User: The target is thiamine diphosphokinase from Bacillales, possibly just one domain of it: ATGGRLDHFMGAMQILEKPEYTKKQINIKIIDQQNEISYLSAKDYNIDRDLNYPYISSIPIAYPTVISLINFKYELKQASLQLGSTLTISNELIKPQGIVSIHSGSVLMIKSKD

The starting design is a 69-residue minibinder: NEDEELFLKIALAMLQLFILSPRYSLEELKRLLDRLERRVERSGSPEAKEMFEHVKKIYEEVVERRKKQ

Modelled complex:
Amino acid sequence: ATGGRLDHFMGAMQILEKPEYTKKQINIKIIDQQNEISYLSAKDYNIDRDLNYPYISSIPIAYPTVISLINFKYELKQASLQLGSTLTISNELIKPQGIVSIHSGSVLMIKSKD
Amino acid sequence: NEDEELFLKIALAMLQLFILSPRYSLEELKRLLDRLERRVERSGSPEAKEMFEHVKKIYEEVVERRKKQ
Repeated sequence: ATGGRLDHFMGAMQILEKPEYTKKQINIKIIDQQNEISYLSAKDYNIDRDLNYPYISSIPIAYPTVISLINFKYELKQASLQLGSTLTISNELIKPQGIVSIHSGSVLMIKSKD
Repeated sequence: NEDEELFLKIALAMLQLFILSPRYSLEELKRLLDRLERRVERSGSPEAKEMFEHVKKIYEEVVERRKKQ
């Protein structure tokens, strides 16, 4: 049963190979019981708190990525994320809404639960 | 090509998070890592290769940690 989630991940990765999805920078959500995944380009995003997926990680795709996190447990103001940074792993919102601002670069935002 | 490089970086970021999660089998994660390694090598992208080596190191650390349990 648990192997099925990784098979779905592999299927989602194959969909992302198609140029129309990556060129358009579409917000792609891969939902299993543990994760929702979105690609965020350089702009501001309003994020609603979802208590079903309380943990929010922002993994940089471009290096550096400059990011701000507002209304998060661990707030950031124009932080520069390099390869290997853990600064933005397993954060969470502390208000019903927060802001993820990508000032330059891009991130993969992953909402998850334990 | 730029589309392939972006795909690989997204896939590697997702894999990194899955490796850090206790929910996934190390064997399944290794198969994904190996599959991505081959694609990273074919891509010729230095940045994708650097990211791959970072993710591989995390995988190896997780394997080592679980051996001590």

What does the site look like?

Advisor: One side is helical, with target Leu6, Phe9, Met10, Met13 and Leu16 near the charged Arg5 and Glu17. Strands contribute Asn35, Ile59, Leu108 and Ile110, and loops add Tyr63 and Leu83 through Thr86. All structures and outcomes here come from computational predictions of the interface, not from measurements. Each candidate is compared with the parent, the best design so far, beginning with the starting sequence.

User: What happens with Phe7 to Tyr and Phe18 to Met, in the binder's first helix?

Advisor: The parent has no reliable placement on the target, so its contacts are unknown. Predicted affinity is about the same, and the candidate's placement is equally uncertain.

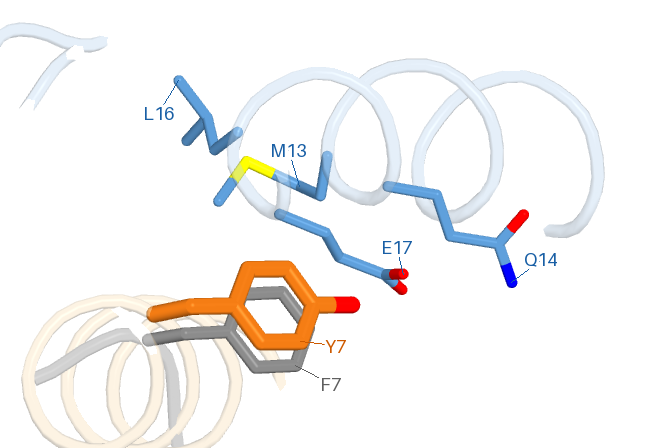
Phe7 to Tyr near target Met13, Gln14, Leu16 and Glu17, with the old side chain gray, the new one orange and target residues blue. Only one of the repeated predictions is pictured each time, with dashes for its possible hydrogen bonds; some don't hold up in repeat predictions, and the text doesn't count them.

User: And Met51 to Trp, in the third helix?

Advisor: Met51 likewise has no known partners. This candidate is a poorer predicted binder. Tryptophan is much bulkier, but with the placement still unsettled, no clash can be identified.

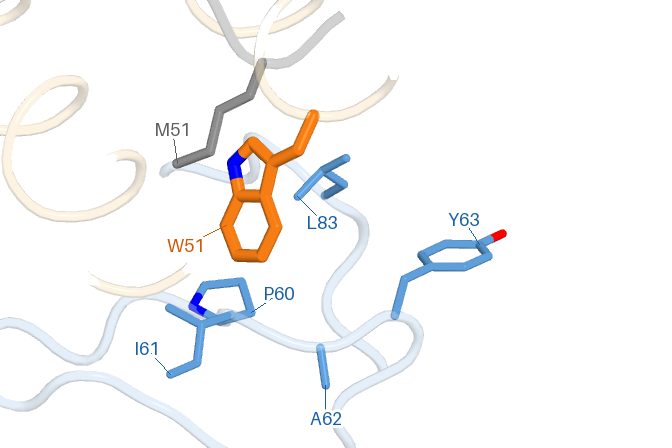
Met51 to Trp near target Ile61, Tyr63 and Leu83.

User: What about Met51 to Asp?

Advisor: Replacing that same methionine with a short acid is expected to hurt. There are again no dependable contacts to explain why.

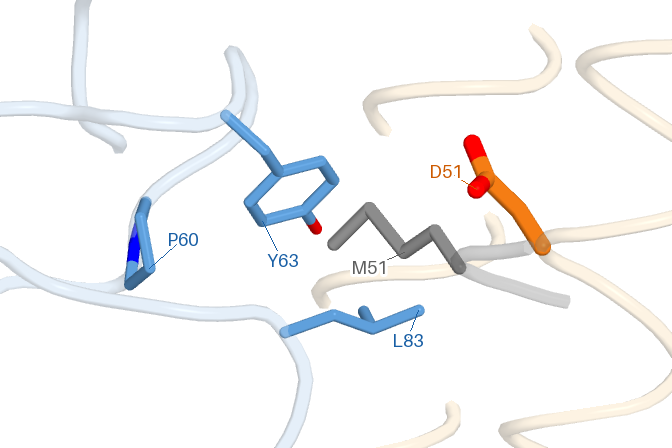
Met51 to Asp near target Pro60, Tyr63 and Leu83.

User: How about Asp3 to Trp in the first helix, with Leu32 to Asp in the second?

Advisor: Neither original residue has established contacts. Predicted affinity hardly moves, and the binder still finds no definite position.

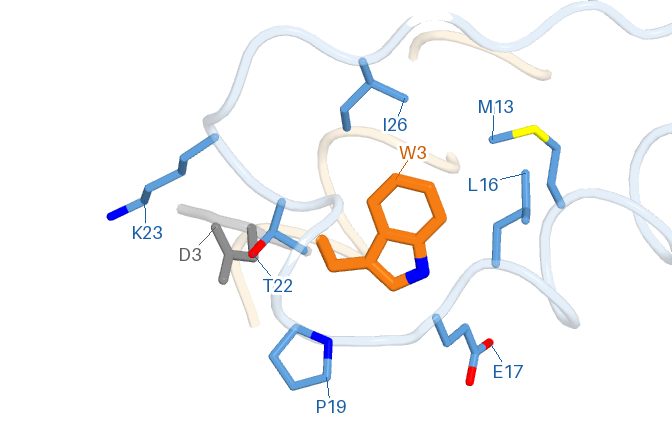
Asp3 to Trp near target Glu17, Pro19, Thr22 and Lys23.

User: Does Glu47 to Asp, in the third helix, matter?

Advisor: Glu47's partners are unknown too. Shortening it while keeping the charge is expected to be neutral, and the docking stays unresolved.

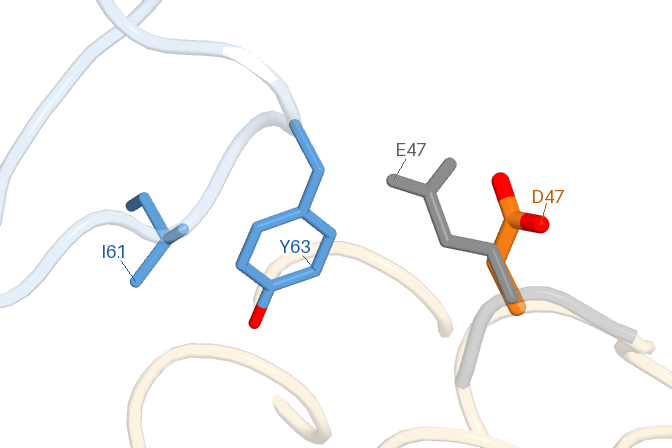
Glu47 to Asp near target Ile61 and Tyr63.

User: What about Ala11 to Phe in the first helix and Arg39 to Phe in the second?

Advisor: Neither can be placed against the target in the parent. The candidate is a comparable predicted binder. Contacts do emerge, with Phe11 against target Phe9, Ala12, Met13 and Leu16, and Phe39 against Met13, Leu16 and Glu17, but they bring no clear advantage.

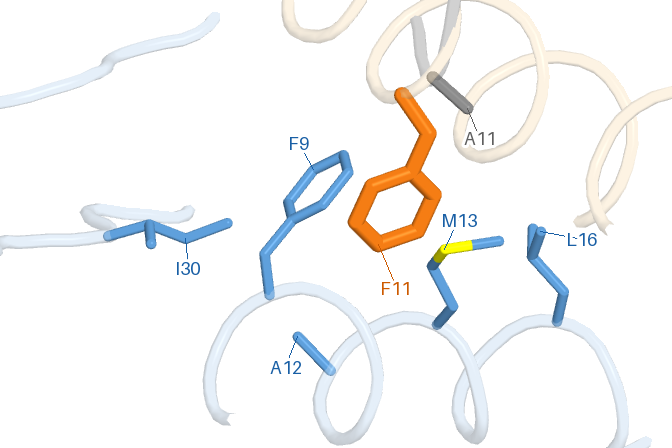
Ala11 to Phe near target Phe9, Ala12, Met13 and Leu16.

User: And Leu15 to Phe with Leu32 to Phe, on those same two helices?

Advisor: Both leucines lack known contacts. Predicted affinity stays level. Phe32 rests on target Leu6 and Met10, while Phe15 finds no consistent partner.

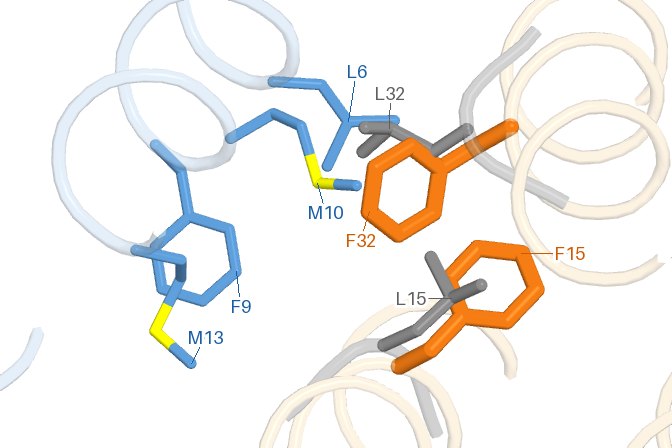
Leu32 to Phe and Leu15 to Phe, with target Leu6, Phe9, Met10 and Met13.

User: What does Met51 to Leu do?

Advisor: With Met51's contacts still unknown, the swap is expected to make little difference. The placement remains uncertain, but leucine's tolerance, unlike tryptophan's or aspartate's, suggests this position prefers a medium-sized hydrophobic residue.

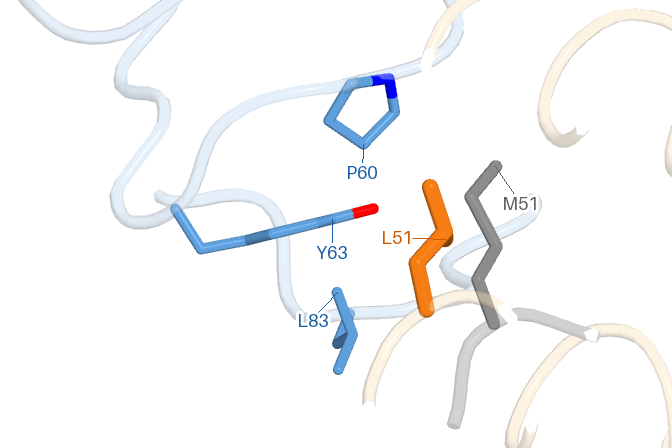
Met51 to Leu near target Pro60, Tyr63 and Leu83.

User: What about Met14 to Ala, in the first helix?

Advisor: Met14 has no assignable partner. The candidate is a better predicted binder and becomes the parent. It takes up a defined position, with Ala14 against target Phe9. Methionine is probably too long to let the helix settle there, whereas a methyl group fits.

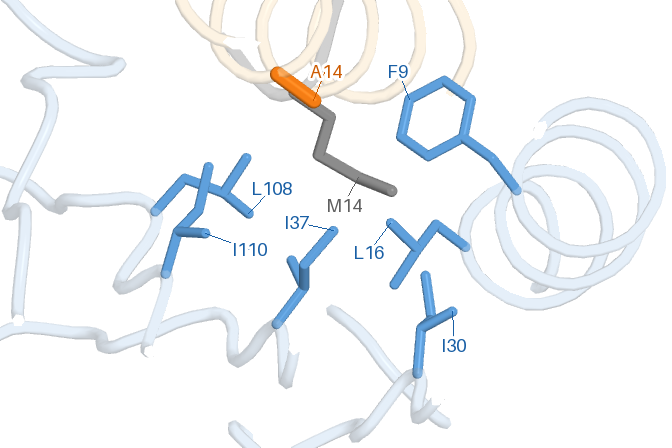
Met14 to Ala near target Phe9, Leu16, Ile37 and Ile110.

User: And Tyr24 to Lys, in the loop after that helix?

Advisor: Tyr24 lies against target Leu6 and hydrogen-bonds to Asn35. Predicted affinity is far lower, and the defined placement is lost. Lysine probably cannot replace a ring that supplies both packing and a well-positioned hydroxyl.

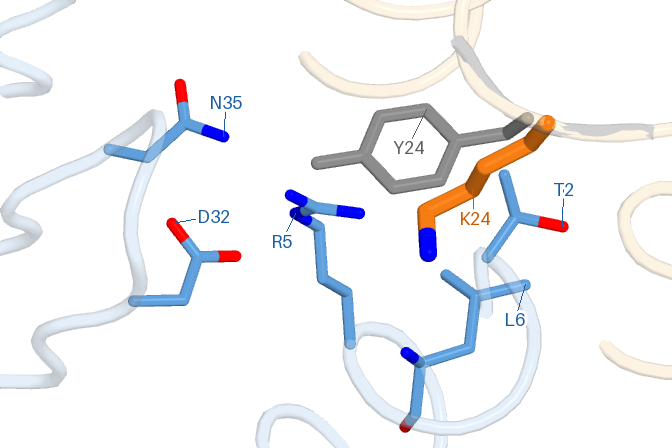
Tyr24 to Lys, laid onto the parent's pose, near target Arg5, Leu6, Asp32 and Asn35.

User: How does Phe7 to Met fare?

Advisor: Phe7 contacts target Met13 and Glu17. The mutation is expected to neither help nor hurt. Met7 keeps both partners and adds Leu16 and Ile26, but binder Leu6 leaves target Thr22 and binder Ile10 leaves target Leu16. The gains and losses may cancel.

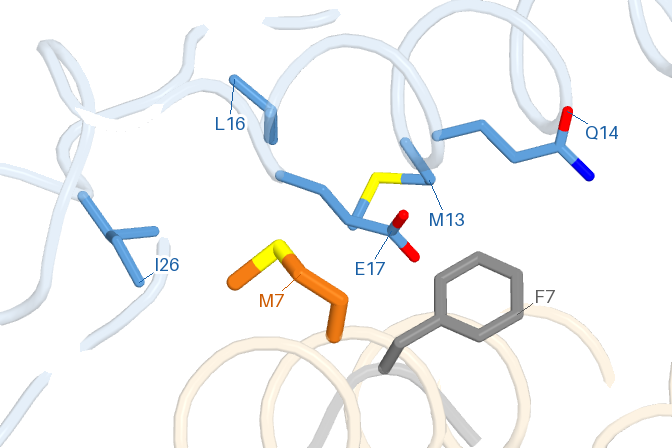
Phe7 to Met near target Met13, Leu16, Glu17 and Ile26.

User: What about Ala13 to Tyr in the first helix, with Glu47 to Phe?

Advisor: Ala13 sits against target Ile59 and Leu108, and Glu47 against Tyr63. This is a much poorer predicted binder, with no reliable placement. Tyrosine may overfill the space alanine occupies, though the mutation at 47 could also be responsible.

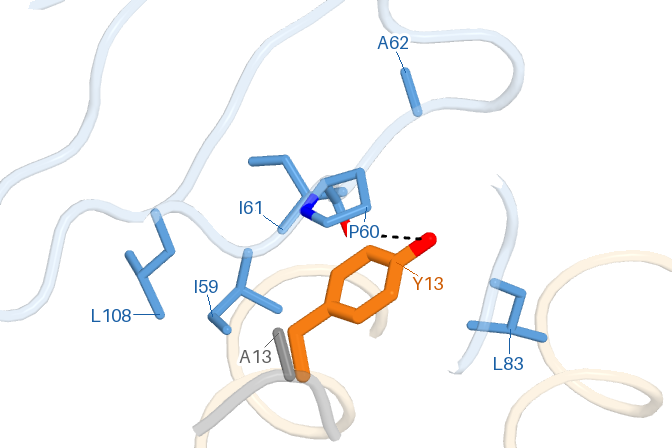
Ala13 to Tyr near target Ile59, Ile61, Leu83 and Leu108.

User: And Phe7 to Met combined with Arg23 to Lys, in the loop?

Advisor: Phe7 touches target Met13 and Glu17. Arg23 contacts Gln34 and Asp114, hydrogen-bonding to Gln34 and the backbone of Lys113 and Asp114. Predicted affinity is essentially unchanged. Met7 adds target Leu16, the new lysine keeps all but Asp114, and binder Leu32 loses target Met10. Both conservative swaps seem tolerated, but the parent stays.

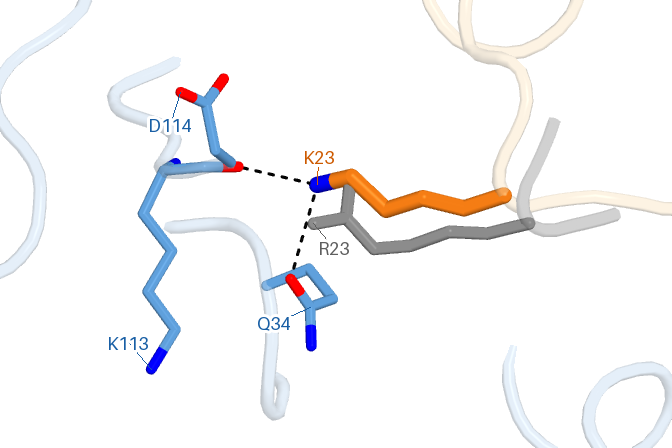
Arg23 to Lys near target Gln34, Lys113 and Asp114.

User: What about Asp3 to Glu and Leu17 to Phe, both in the first helix?

Advisor: Asp3 rests on target Pro19, and Leu17 on Ile59 and Ile110. The pair is expected to help, and both are carried forward. Phe17 keeps the isoleucines and reaches target Ser57, while Glu3 only grazes Pro19 and Thr22, and binder Leu6 loses Thr22. The ring may cover the hydrophobic strand surface more fully, but neither mutation is tested alone.

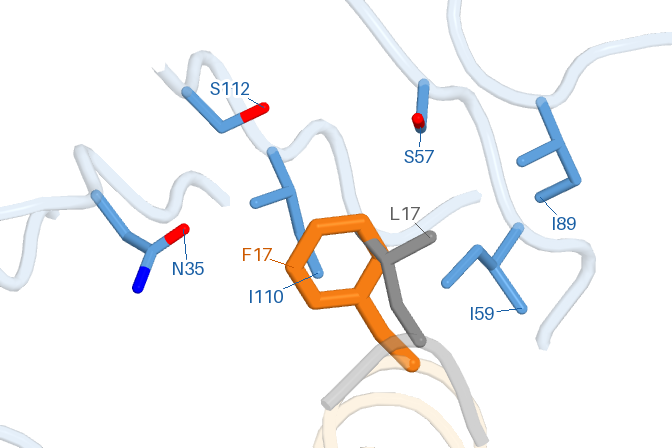
Leu17 to Phe near target Ser57, Ile59 and Ile110.

User: And Ala11 to Met, with Ser21 to Lys in the loop?

Advisor: Ala11 just brushes target Met13, and Ser21 has no regular partner. Predicted affinity is higher, making this the parent. Met11 nestles against target Phe9, Met10 and Met13, Lys21 lightly touches Ser90 and Ser112, and binder Glu28 gains a hydrogen bond to the backbone of target Leu6. Methionine plausibly fills a hydrophobic gap, although lysine may share the credit. The earlier candidate with Phe11 shows no gain, but its parent and accompanying mutation differ.

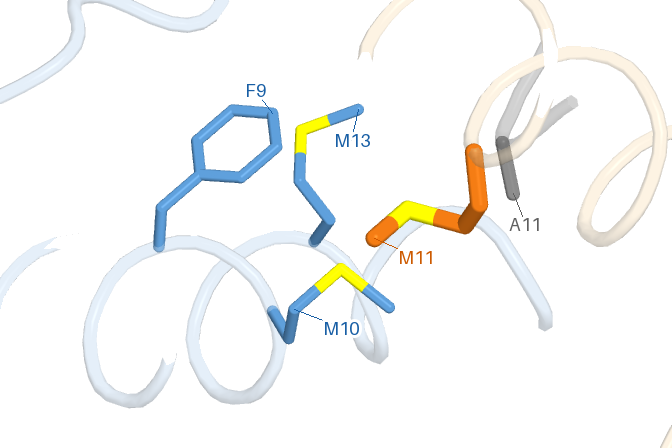
Ala11 to Met near target Phe9, Met10 and Met13.

User: What about Gln16 to Phe in the first helix and His54 to Asn in the third?

Advisor: Gln16 skims target Ile59 and Ser85, while His54 lies on Leu83 and Gly84. The candidate is a better predicted binder and replaces the parent. Phe16 covers target Gly84 and Thr86, Asn54 retains Leu83, and binder Glu28 gains a hydrogen bond to the backbone of target Gly4. A flat ring may suit the exposed backbone at glycine, with the smaller asparagine making room, but their effects cannot be separated.

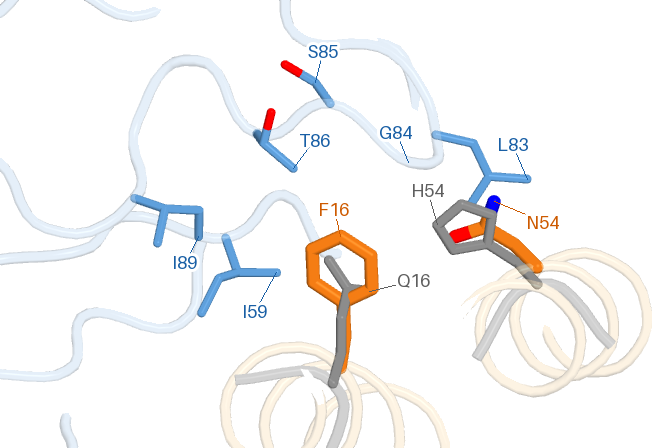
Gln16 to Phe and His54 to Asn near target Leu83, Gly84, Ser85 and Thr86.

User: How does Tyr24 to Lys do in this parent, alongside Arg35 to Ile in the second helix?

Advisor: Tyr24 still engages target Leu6 and Asn35, and Arg35 is in marginal contact with Met10 and Gln14. The combination is expected to hurt. Lys24 forms a salt bridge with target Asp32 but sits near the like-charged Arg5, and Ile35 only grazes Met10. Binder Phe18 trades target Leu6 for Asn35, Glu3 loses a salt bridge to target Lys23, and Lys21 loses a hydrogen bond to target Ser90. Since Tyr24 to Lys alone also lowers predicted affinity, losing the tyrosine is the likelier cause.

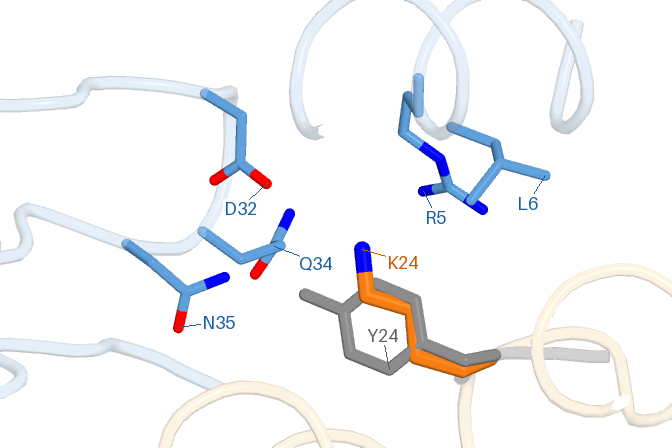
Tyr24 to Lys near target Arg5, Leu6, Asp32 and Asn35.

User: And Lys9 to Trp with Phe18 to Ala, in the first helix?

Advisor: Lys9 leans on target Ile61, and Phe18 on Leu6 and Phe9. Predicted affinity is far lower. Trp9 adds target Leu83 and Ala14 gains target Met10, but Ala18 scarcely reaches Leu6. Binder Glu3, Ile10 and Tyr24 lose their links to target Lys23, Tyr39 and Asn35, respectively. Removing the ring probably leaves a hydrophobic gap, though tryptophan may contribute.

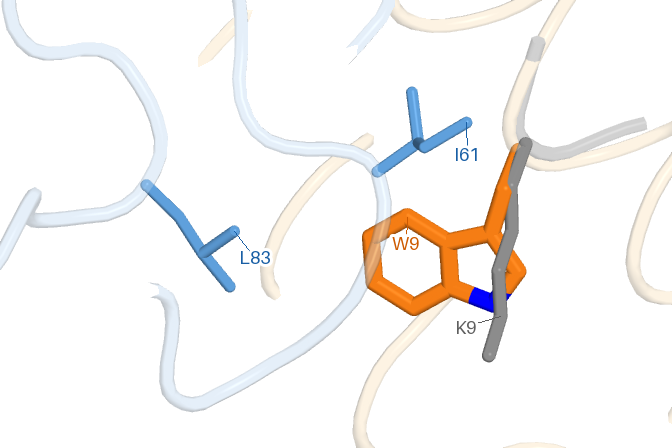
Lys9 to Trp near target Ile61 and Leu83.

User: What about Phe18 to Glu alone?

Advisor: This replaces the ring lying on target Leu6 and Phe9, and gives a much poorer predicted binder. Glu18 makes only glancing contact with target Phe9 and Asn35. Binder Phe7 loses target Met13 and Leu16, and Phe16 loses Thr86, despite new contacts from binder Ile10 and Glu47. A charge seems ill suited to this hydrophobic patch. The earlier candidate with Met18 is no worse than its parent, but neither has a reliable placement.

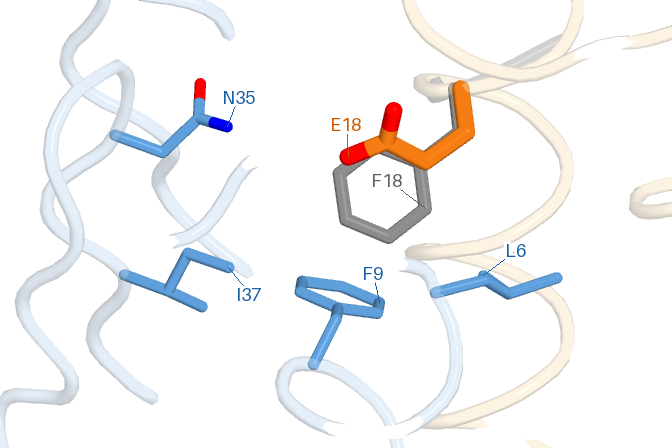
Phe18 to Glu near target Leu6, Phe9, Asn35 and Ile37.

User: Which design is best overall?

Advisor: The one carrying Asp3 to Glu, Ala11 to Met, Met14 to Ala, Gln16 to Phe, Leu17 to Phe, Ser21 to Lys and His54 to Asn. It is a far better predicted binder than the start, with a confidently modelled interface.

Its sequence is: NEEEELFLKIMLAALFFFILKPRYSLEELKRLLDRLERRVERSGSPEAKEMFENVKKIYEEVVERRKKQ

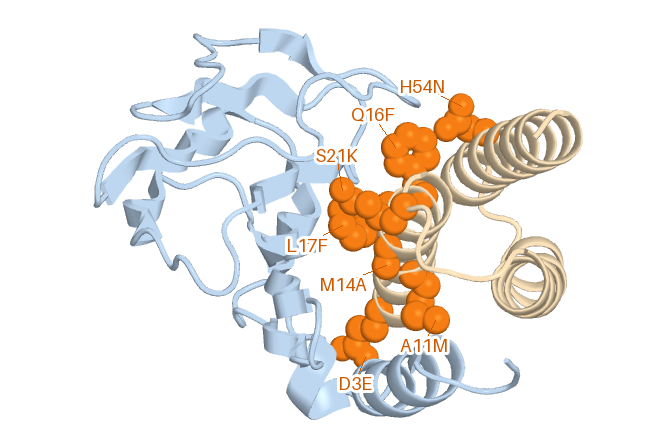
The final complex, with the target pale blue, the binder pale orange and side chains that differ from the start as orange spheres.

User: So what does this target want from a binder?

Advisor: The predictions favor a first helix that presents a hydrophobic face with carefully matched sizes. Alanine suits position 14, against target Phe9, and probably 13, against Ile59 and Leu108. Phe18 covers target Leu6 and Phe9, and either phenylalanine or methionine at 7 covers Met13. Met11 on the target's helix, Phe16 on its Gly84 loop and Phe17 on its strands extend that face, though each is supported only as part of a pair.

Around this core, the predictions favor tyrosine at 24, bridging target Leu6 and Asn35, and a medium hydrophobic residue at 51, near Tyr63 and Leu83. Binder Glu3 and Arg39 add salt bridges to target Lys23 and Glu17, while Lys21 and Arg23 hydrogen-bond to target Ser90 and Gln34. The changes to avoid are bulk at 14 and probably 13, an acidic or probably a tiny residue at 18, lysine at 24, and tryptophan or aspartate at 51.